# Antibody side-chain swaps against a HicA toxin

The starting design is an antibody Fv set against a bacterial HicA family toxin from a type II toxin-antitoxin system. Its heavy chain meets a target loop and the helical surface nearby, while its light chain covers the same loop and adjoining strands. All structures and outcomes here are computed, so any change in binding is a prediction rather than a measurement.

Target sequence: MSKFDKLVKRILDGQSISYKEAETLLKKMGFDLRIRGSHHVFSKPDHERNVSLKIRNQLLSYQIRLLQEVLKDHGY

Starting design: VH: QVQLVQSGAEVKKPGASVKVSCKASGYTFTHHYIHWVRQAPGQGLEWMGWIRIYSGKTNYAQKVQGRVTMTADTSTSTAYMDLRSLRSDDTAVYYCARMRPNSGMDVWGQGTTVTVSS VL: DIVMTQTPLSLSVTPGQPASISCKSSQSLVFGTGNTYLYWYLQKPGQPPQLLIYEVSNRASGVPDRFSGSGSGTDFTLKISRVEAEDVGIYYCMQTVGYPHTFGQGTKVEIK

Structure prediction before any mutation:
């Protein structure tokens, strides 16, 4: 399994990940990053929701659930 | 094996409504968007909108805003497009297509011909 | 609306010869500092459209390598290195950078 595939599995299993791992995942999926204060906002034009994250060693549970939704929208 | 199968052709009078179905199979229906695109006879393609199946959220082209409703029934893996107050220039083949963000419309239904005539 | 303009509108090609189709957008198709959201579809006679190229230059699954896409910003090209009989139909470019998503008016490719 690739590093990307392992990361996807961790998120879908409900495991927490770091901000840096989330940034890597979202950029590989085609999201564009804009920094607004302490919030790192990821967007793409054909996706209904922005993903707003703060830098953390361990993302919060609701942020993992948001990433699960994003992955599901992309057919994961 | 991934398929989108649409309902049959419809003939309608001006002022009526039409509801086209699009049944998905061979993939996880809730993990994609469904887009609707129409094509008038001898003309090009016109995007009508999308529905995010997971949430039911929609985005409609301004030209059809107020006349179109896009819905989905996850228990039957079926998307619907309801177009109201039909006019003769709504005569077209209506396509559903699945699309992941950035991936393009990679699977299309066979099309549903809707004819609006007096 | 982002206007997508294709040239030529009709193209008659001798089998085995190259073909080239231009698509120009009224606005940049680059989103932020990132990707360019330009797509190509082929609609063969009597069929729904099929995806050929996504994000300017990536071939969709099963698309032969004689199809290639290129371009940037507002100017894009689809090339067919050697046209075959199965390539006849109408080619459309499309953008998803803005709403509504819009298609070019189409380029009909036929065999001489």
């Amino acid at each position: 399994m690739s590093k990307f595939d392992k990361l996807v599995k961790r998120i879908l299993d409900g495991q927490s990940i770091s901000y840096k791992e989330a940034e890597t995942l979202l950029k590989k999926m085609g999201f564009d990053l804009r920094i607004r204060g302490s919030h790192h906002v990821f967007s793409k034009p054909d996706h209904e929701r922005n993903v707003s994250l703060k830098i953390r060693n361990q993302l919060l549970s609701y942020q993992i659930r948001l990433l699960q939704e994003v992955l599901k929208d992309h057919g994961y | 094996q991934v398929q989108l199968v649409q309902s049959g052709a419809e003939v309608k009078k001006p002022g009526a409504s039409v509801k086209v179905s699009c049944k998905a199979s061979g993939y996880t229906f809730t993990h994609h968007y469904i887009h609707w695109v129409r094509q008038a006879p001898g003309q090009g393609l016109e995007w009508m909108g999308w529905i995010r199946i997971y949430s039911g959220k929609t985005n409609y082209a301004q030209k059809v805003q107020g006349r179109v409703t896009m819905t989905a029934d996850t228990s039957t893996s079926t998307a619907y497009m309801d177009l109201r107050s039909l006019r003769s220039d709504d005569t077209a083949v209506y396509y559903c297509a699945r699309m992941r963000p950035n991936s393009g419309m990679d699977v299309w239904g066979q099309g549903t011909t809707v004819t609006v005539s007096s | 609306d982002i206007v997508m303009t294709q040239t030529p509108l009709s193209l008659s090609v001798t089998p085995g010869q190259p073909a080239s189709i231009s698509c120009k957008s009224s606005q940049s198709l680059v989103f932020g500092t990132g990707n360019t959201y330009l797509y190509w579809y082929l609609q063969k006679p009597g069929q729904p459209p099929q995806l050929l190229i996504y994000e300017v230059s990536n071939r969709a699954s099963g698309v032969p390598d004689r199809f290639s896409g290129s371009g940037s910003g507002t100017d894009f090209t689809l090339k067919i290195s050697r046209v075959e009989a199965e390539d006849v139909g109408i080619y459309y470019c499309m953008q998803t950078v803005g709403y509504p998503h819009t298609f070019g008016q189409g380029t009909k490719v036929e065999i001489k």

Binder residues carry H: (heavy) or L: (light), target residues have no prefix, and numbering is sequential along each chain.

H:Arg52 forms salt bridges with Glu48, Glu69 and Asp73, while L:His101 hydrogen-bonds to Asp46. L:Phe31 and L:Tyr37 rest against Pro45. Each mutant is made from and compared with the baseline, the best design so far.

## Asparagine in place of H:Tyr54, isoleucine in place of L:Tyr37

What happens when two tyrosines give way to smaller residues? The mutant ranks worse. In the baseline, H:Tyr54 lies against Glu69 and Lys72, while L:Tyr37 touches Pro45 and hydrogen-bonds to the Gly30 backbone. Losing either ring could matter, but the mutant has no reliable pose and the two effects cannot be separated.

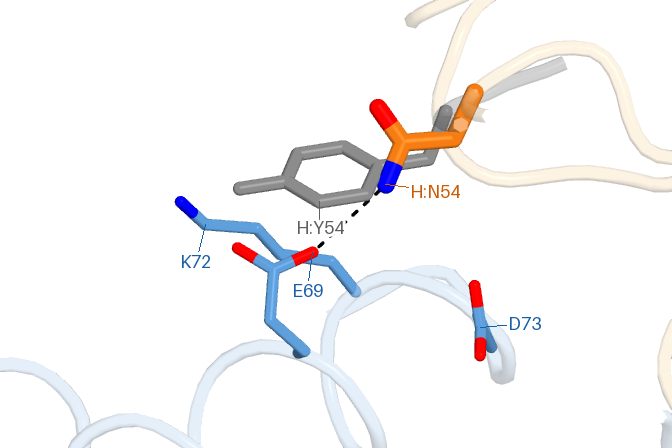
Asparagine (orange) in place of H:Tyr54 (gray), with target residues Glu69, Lys72 and Asp73 in blue. Each close-up shows one of several predicted models, with close polar atoms joined by dashes; a bond that most other predictions lack is treated as absent in the text.

## Isoleucine in place of L:Gly32

How does a branched side chain fare here in CDR-L1? It ranks worse. The glycine only grazes the target's Asp32, and the mutant's placement is uncertain. The loop may need glycine's small size or backbone freedom.

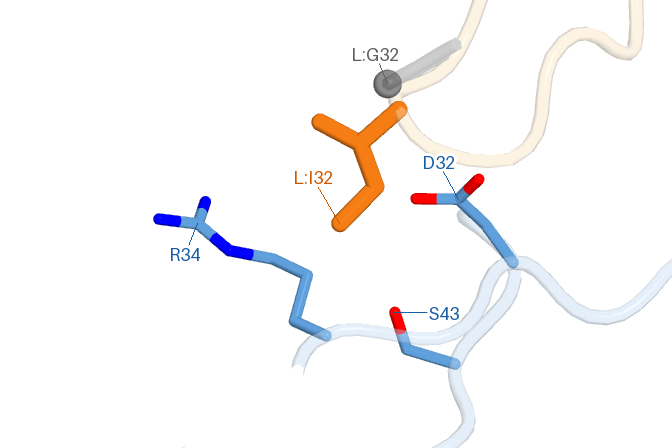
Isoleucine in place of L:Gly32, overlaid on the baseline pose near target Asp32, Arg34 and Ser43.

## Glutamate in place of H:Met99

Does an acid suit this CDR-H3 position? The swap ranks worse. Methionine sits at the edge of contact with Asp46, so glutamate plausibly brings two negative charges together, although no dependable pose confirms this.

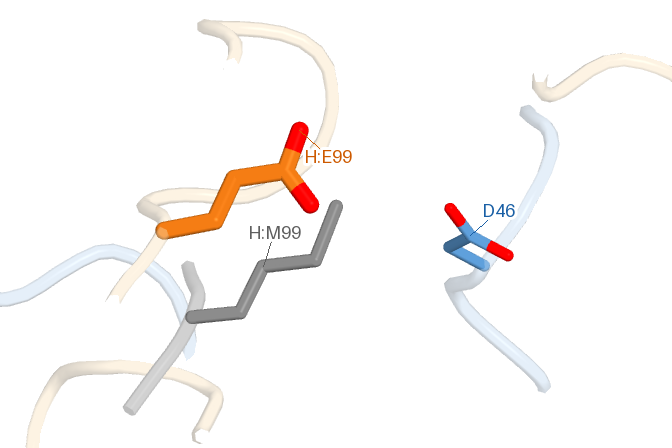
Glutamate in place of H:Met99, beside Asp46.

## Glycine in place of L:Phe31

What follows from removing this CDR-L1 side chain? The design ranks worse. Phenylalanine spreads across Asp32, Ser43, Lys44 and Pro45. The mutant cannot be placed with confidence, but glycine presumably leaves that surface uncovered.

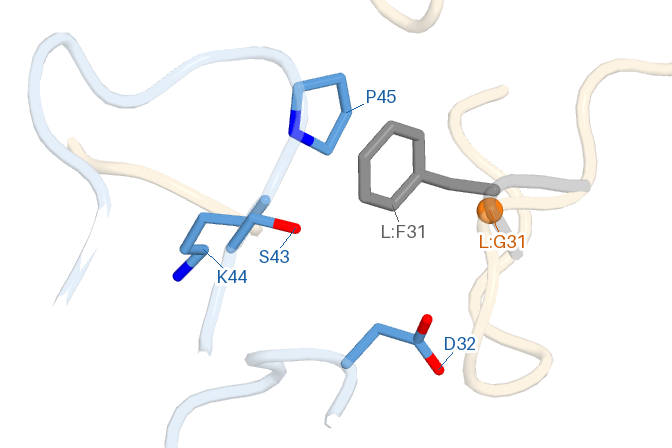
Glycine in place of L:Phe31, overlaid on the baseline pose with Asp32, Ser43, Lys44 and Pro45.

## Asparagine in place of L:Gly32, alanine in place of L:Tyr37

How does CDR-L1 respond when one residue grows and another shrinks? Together the swaps rank worse, and the pose is unresolved. Alanine cannot reproduce tyrosine's hydrogen bond to Gly30 or its ring against Pro45, and asparagine may crowd the space near the target's Asp32. Either could be responsible.

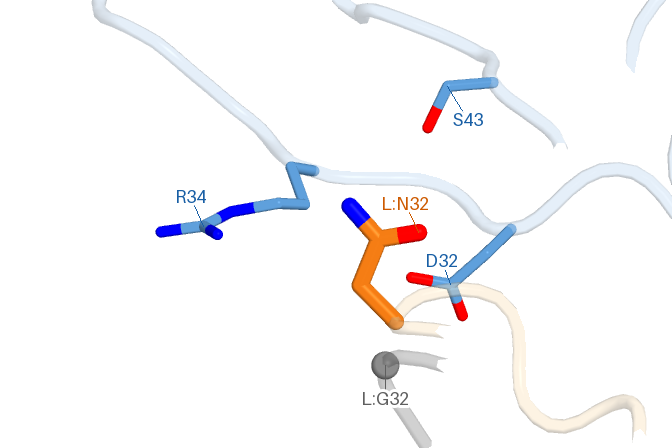
Asparagine in place of L:Gly32, superimposed on the baseline pose near target Asp32, Arg34 and Ser43.

## Phenylalanine in place of H:Trp50, lysine in place of H:Met99

What about a smaller ring in CDR-H2 with a positive charge in CDR-H3? This mutant ranks better, and both swaps enter the baseline. Phenylalanine keeps tryptophan's contact with Glu48, while lysine forms a salt bridge with Asp46, which methionine hardly reaches.

Elsewhere, H:Pro101 settles against Asp46 and H:Asn102 gains hydrogen bonds to Met29 and Lys44, while H:His31 loses its bonds to Gly75 and Tyr76. Charge pairing would explain why lysine and glutamate fare so differently at H:99, but neither new swap is tested alone.

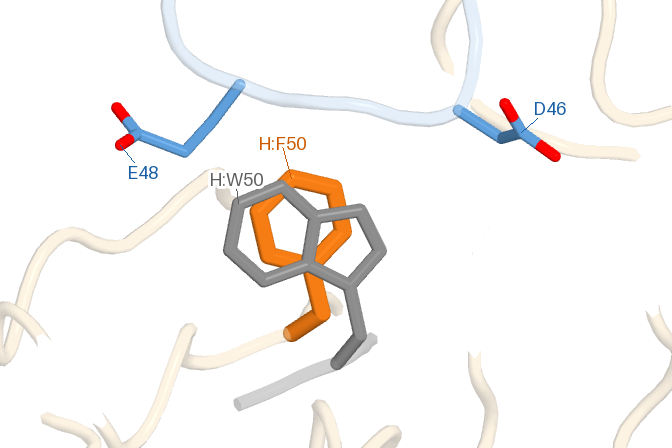
Phenylalanine in place of H:Trp50, with Asp46 and Glu48.

## Aspartate in place of L:Gly32

Does a short acid fit this CDR-L1 position? It ranks far worse, with no trustworthy pose. Every replacement tried here ranks below glycine, suggesting a constraint on space or backbone shape. Repulsion from the target's nearby Asp32 may add to the cost.

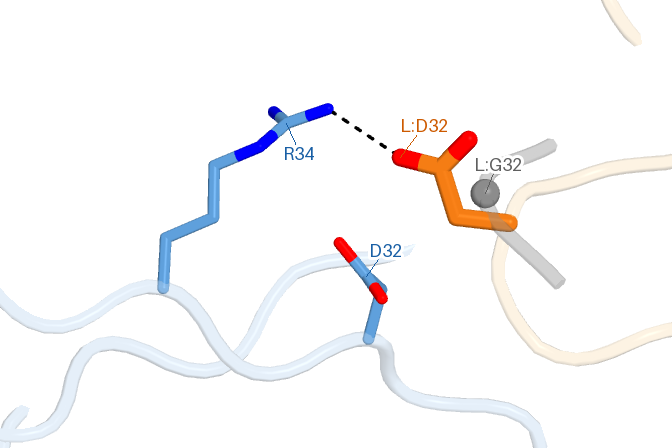
Aspartate in place of L:Gly32, near target Asp32 and Arg34.

## Arginine in place of H:Asn102

What does another positive charge do in CDR-H3? The mutant ranks far worse. Asparagine hydrogen-bonds to Lys44 and the Met29 backbone, and its own backbone bonds to Asp46. Arginine may be too long for this niche or be repelled by Lys44, though its placement is uncertain.

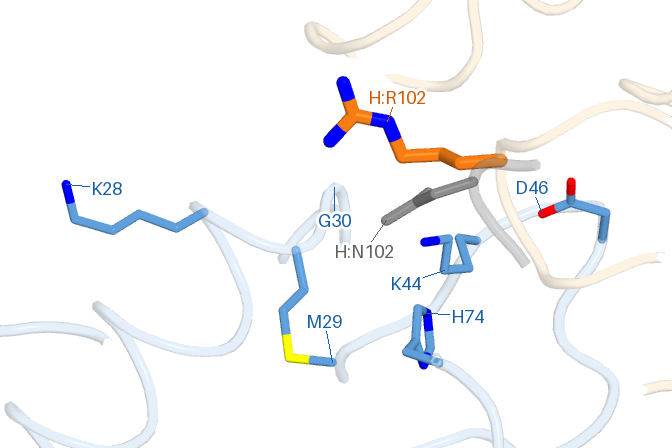
Arginine in place of H:Asn102, among target residues including Met29, Lys44, Asp46 and His74.

## Lysine in place of L:Thr33

Is a positive charge useful in CDR-L1? The mutant ranks about the same, so threonine stays. In this baseline threonine only brushes Asp32, and lysine does likewise. A nearby opposite charge does not guarantee a salt bridge.

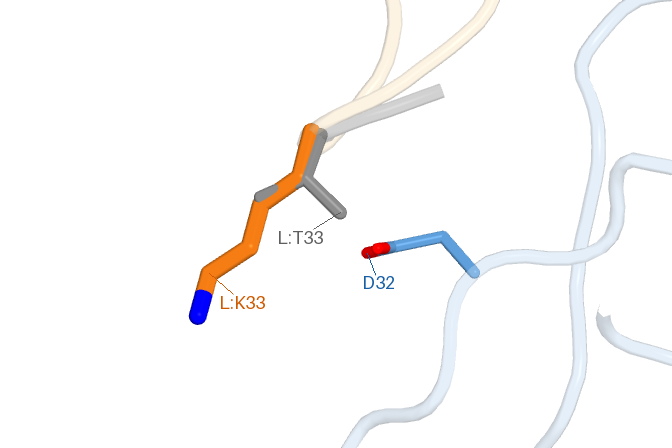
Lysine in place of L:Thr33, beside Asp32.

## Tyrosine in place of L:Phe31

What does a hydroxyl on this ring change? The ranking holds about level, and phenylalanine is kept. Tyrosine covers the same patch and adds a hydrogen bond to Ser43. The ring seems to do the work, with the new bond perhaps only replacing one to water.

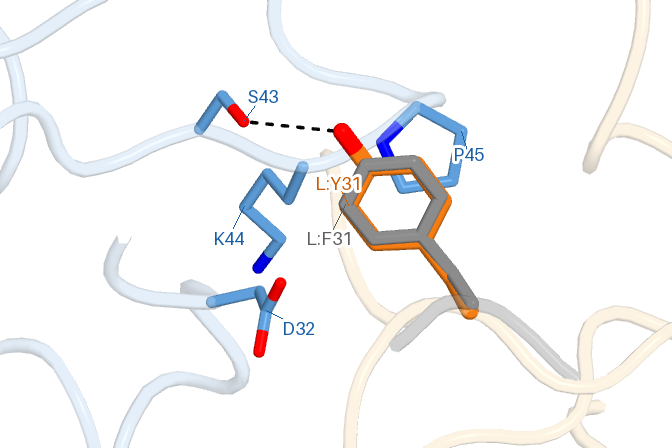
Tyrosine in place of L:Phe31, with Asp32, Ser43, Lys44 and Pro45.

## Lysine in place of H:Tyr54

How does a charge compare with a ring here in CDR-H2? The two rank about equally, leaving the baseline unchanged. Tyrosine leans on Glu69, whereas lysine forms a salt bridge with it. However, H:Arg52 loses its own bridge to Glu69, so gain and loss may cancel.

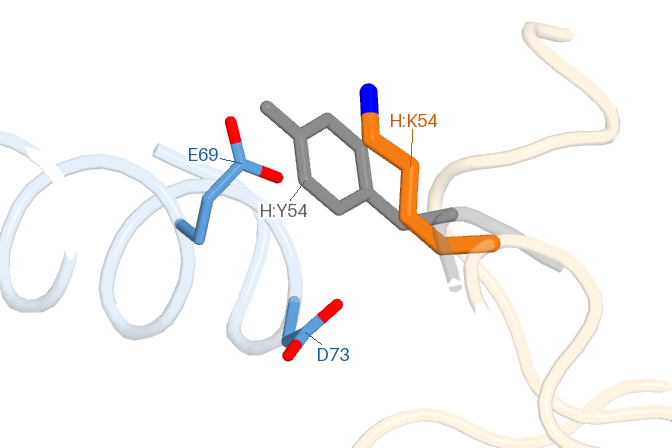
Lysine in place of H:Tyr54, with Glu69 and Asp73.

## Threonine in place of H:Arg52

What if this long CDR-H2 residue becomes short and neutral? The mutant ranks about the same and is not carried forward. Salt bridges to Glu48, Glu69 and Asp73 disappear, and threonine scarcely reaches Asp73. H:His31 shifts from Lys72 to Gly75 and H:Tyr54 meets Lys72, but H:Tyr33 and H:Asn102 lose hydrogen bonds. The contacts do not explain why the ranking holds.

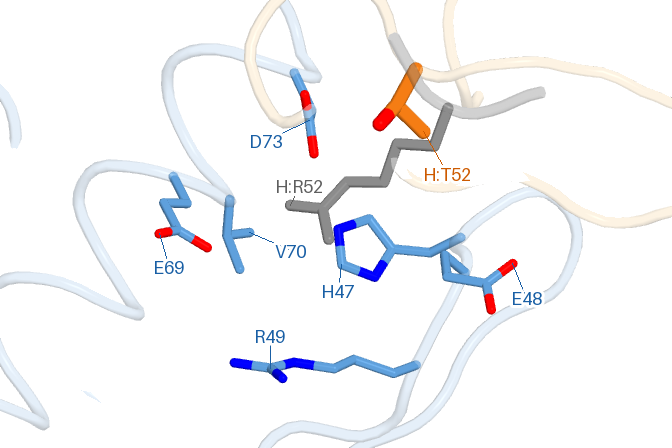
Threonine in place of H:Arg52, with target residues including Glu48, Glu69 and Asp73.

## Glutamine in place of H:His31

Does an amide behave differently from this CDR-H1 ring? The ranking is essentially unchanged, and histidine remains. Both side chains lie against Lys72, a contact that apparently needs no ring.

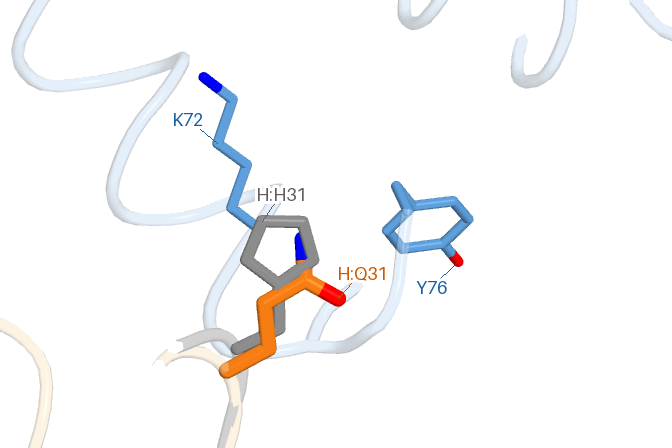
Glutamine in place of H:His31, with Lys72 and Tyr76.

## Arginine in place of L:His101

How does a longer, charged side chain fare in CDR-L3? It ranks far better and joins the baseline. Histidine has no consistent target contact by this stage, whereas arginine forms a salt bridge with Asp46. Its reach and dependable positive charge probably suit that acid.

H:Lys99 now also nestles against Asp46, and H:Tyr33 bonds to the Asp46 backbone. H:Asn102 trades its earlier hydrogen bonds for one to the His74 backbone.

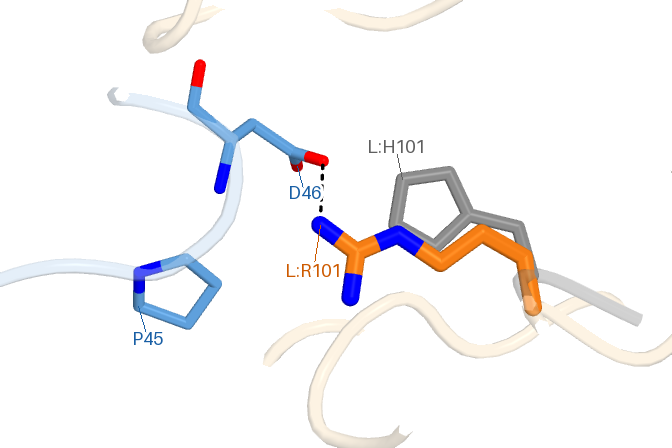
Arginine in place of L:His101, with Pro45 and Asp46.

## Asparagine in place of H:Ser55

What comes of lengthening this polar CDR-H2 residue? The mutant ranks better, and the swap is kept. Serine makes only glancing contact with Glu48, while asparagine hydrogen-bonds to it, probably because the amide extends farther.

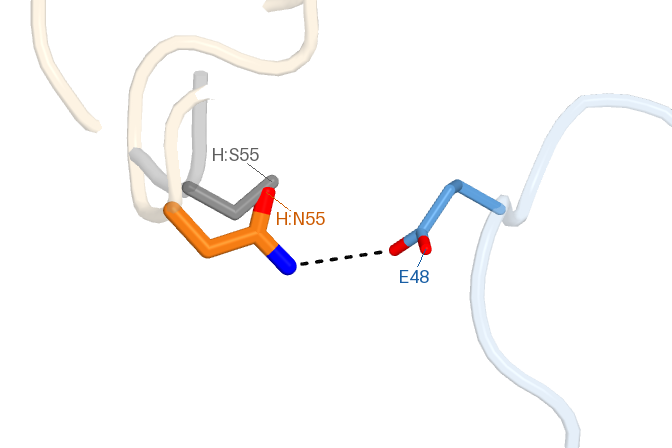
Asparagine in place of H:Ser55, beside Glu48.

## What this target wants from a binder

The best design overall carries H:Phe50, H:Asn55, H:Lys99 and L:Arg101. It ranks far better than the start, and its interface is predicted with confidence.

Final design: VH: QVQLVQSGAEVKKPGASVKVSCKASGYTFTHHYIHWVRQAPGQGLEWMGFIRIYNGKTNYAQKVQGRVTMTADTSTSTAYMDLRSLRSDDTAVYYCARKRPNSGMDVWGQGTTVTVSS VL: DIVMTQTPLSLSVTPGQPASISCKSSQSLVFGTGNTYLYWYLQKPGQPPQLLIYEVSNRASGVPDRFSGSGSGTDFTLKISRVEAEDVGIYYCMQTVGYPRTFGQGTKVEIK

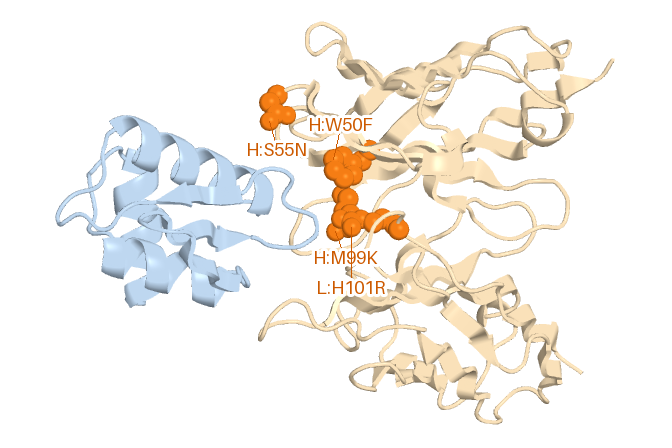
The final complex, with the target pale blue, the binder pale orange and side chains that differ from the start as orange spheres.

The predictions favor long, positive side chains at L:101 and H:99, converging on Asp46. The evidence is clearest for L:Arg101, since H:Lys99 arrives with another swap. Around Glu48 they favor a hydrogen-bond donor with enough reach at H:55, alongside the rings of H:Tyr33 and H:Phe50. The patch around Pro45 suits an aromatic residue at L:31, either phenylalanine or tyrosine. L:Tyr37 may matter too, though it is never changed alone.

H:31, H:52, H:54 and L:33 each tolerate a swap, despite the salt bridges of H:Arg52. The predictions argue against replacing L:Gly32, stripping the ring from L:31, or putting an acid at H:99 or arginine at H:102. Added positive charge improves predicted binding in these mutants only where it pairs with Asp46.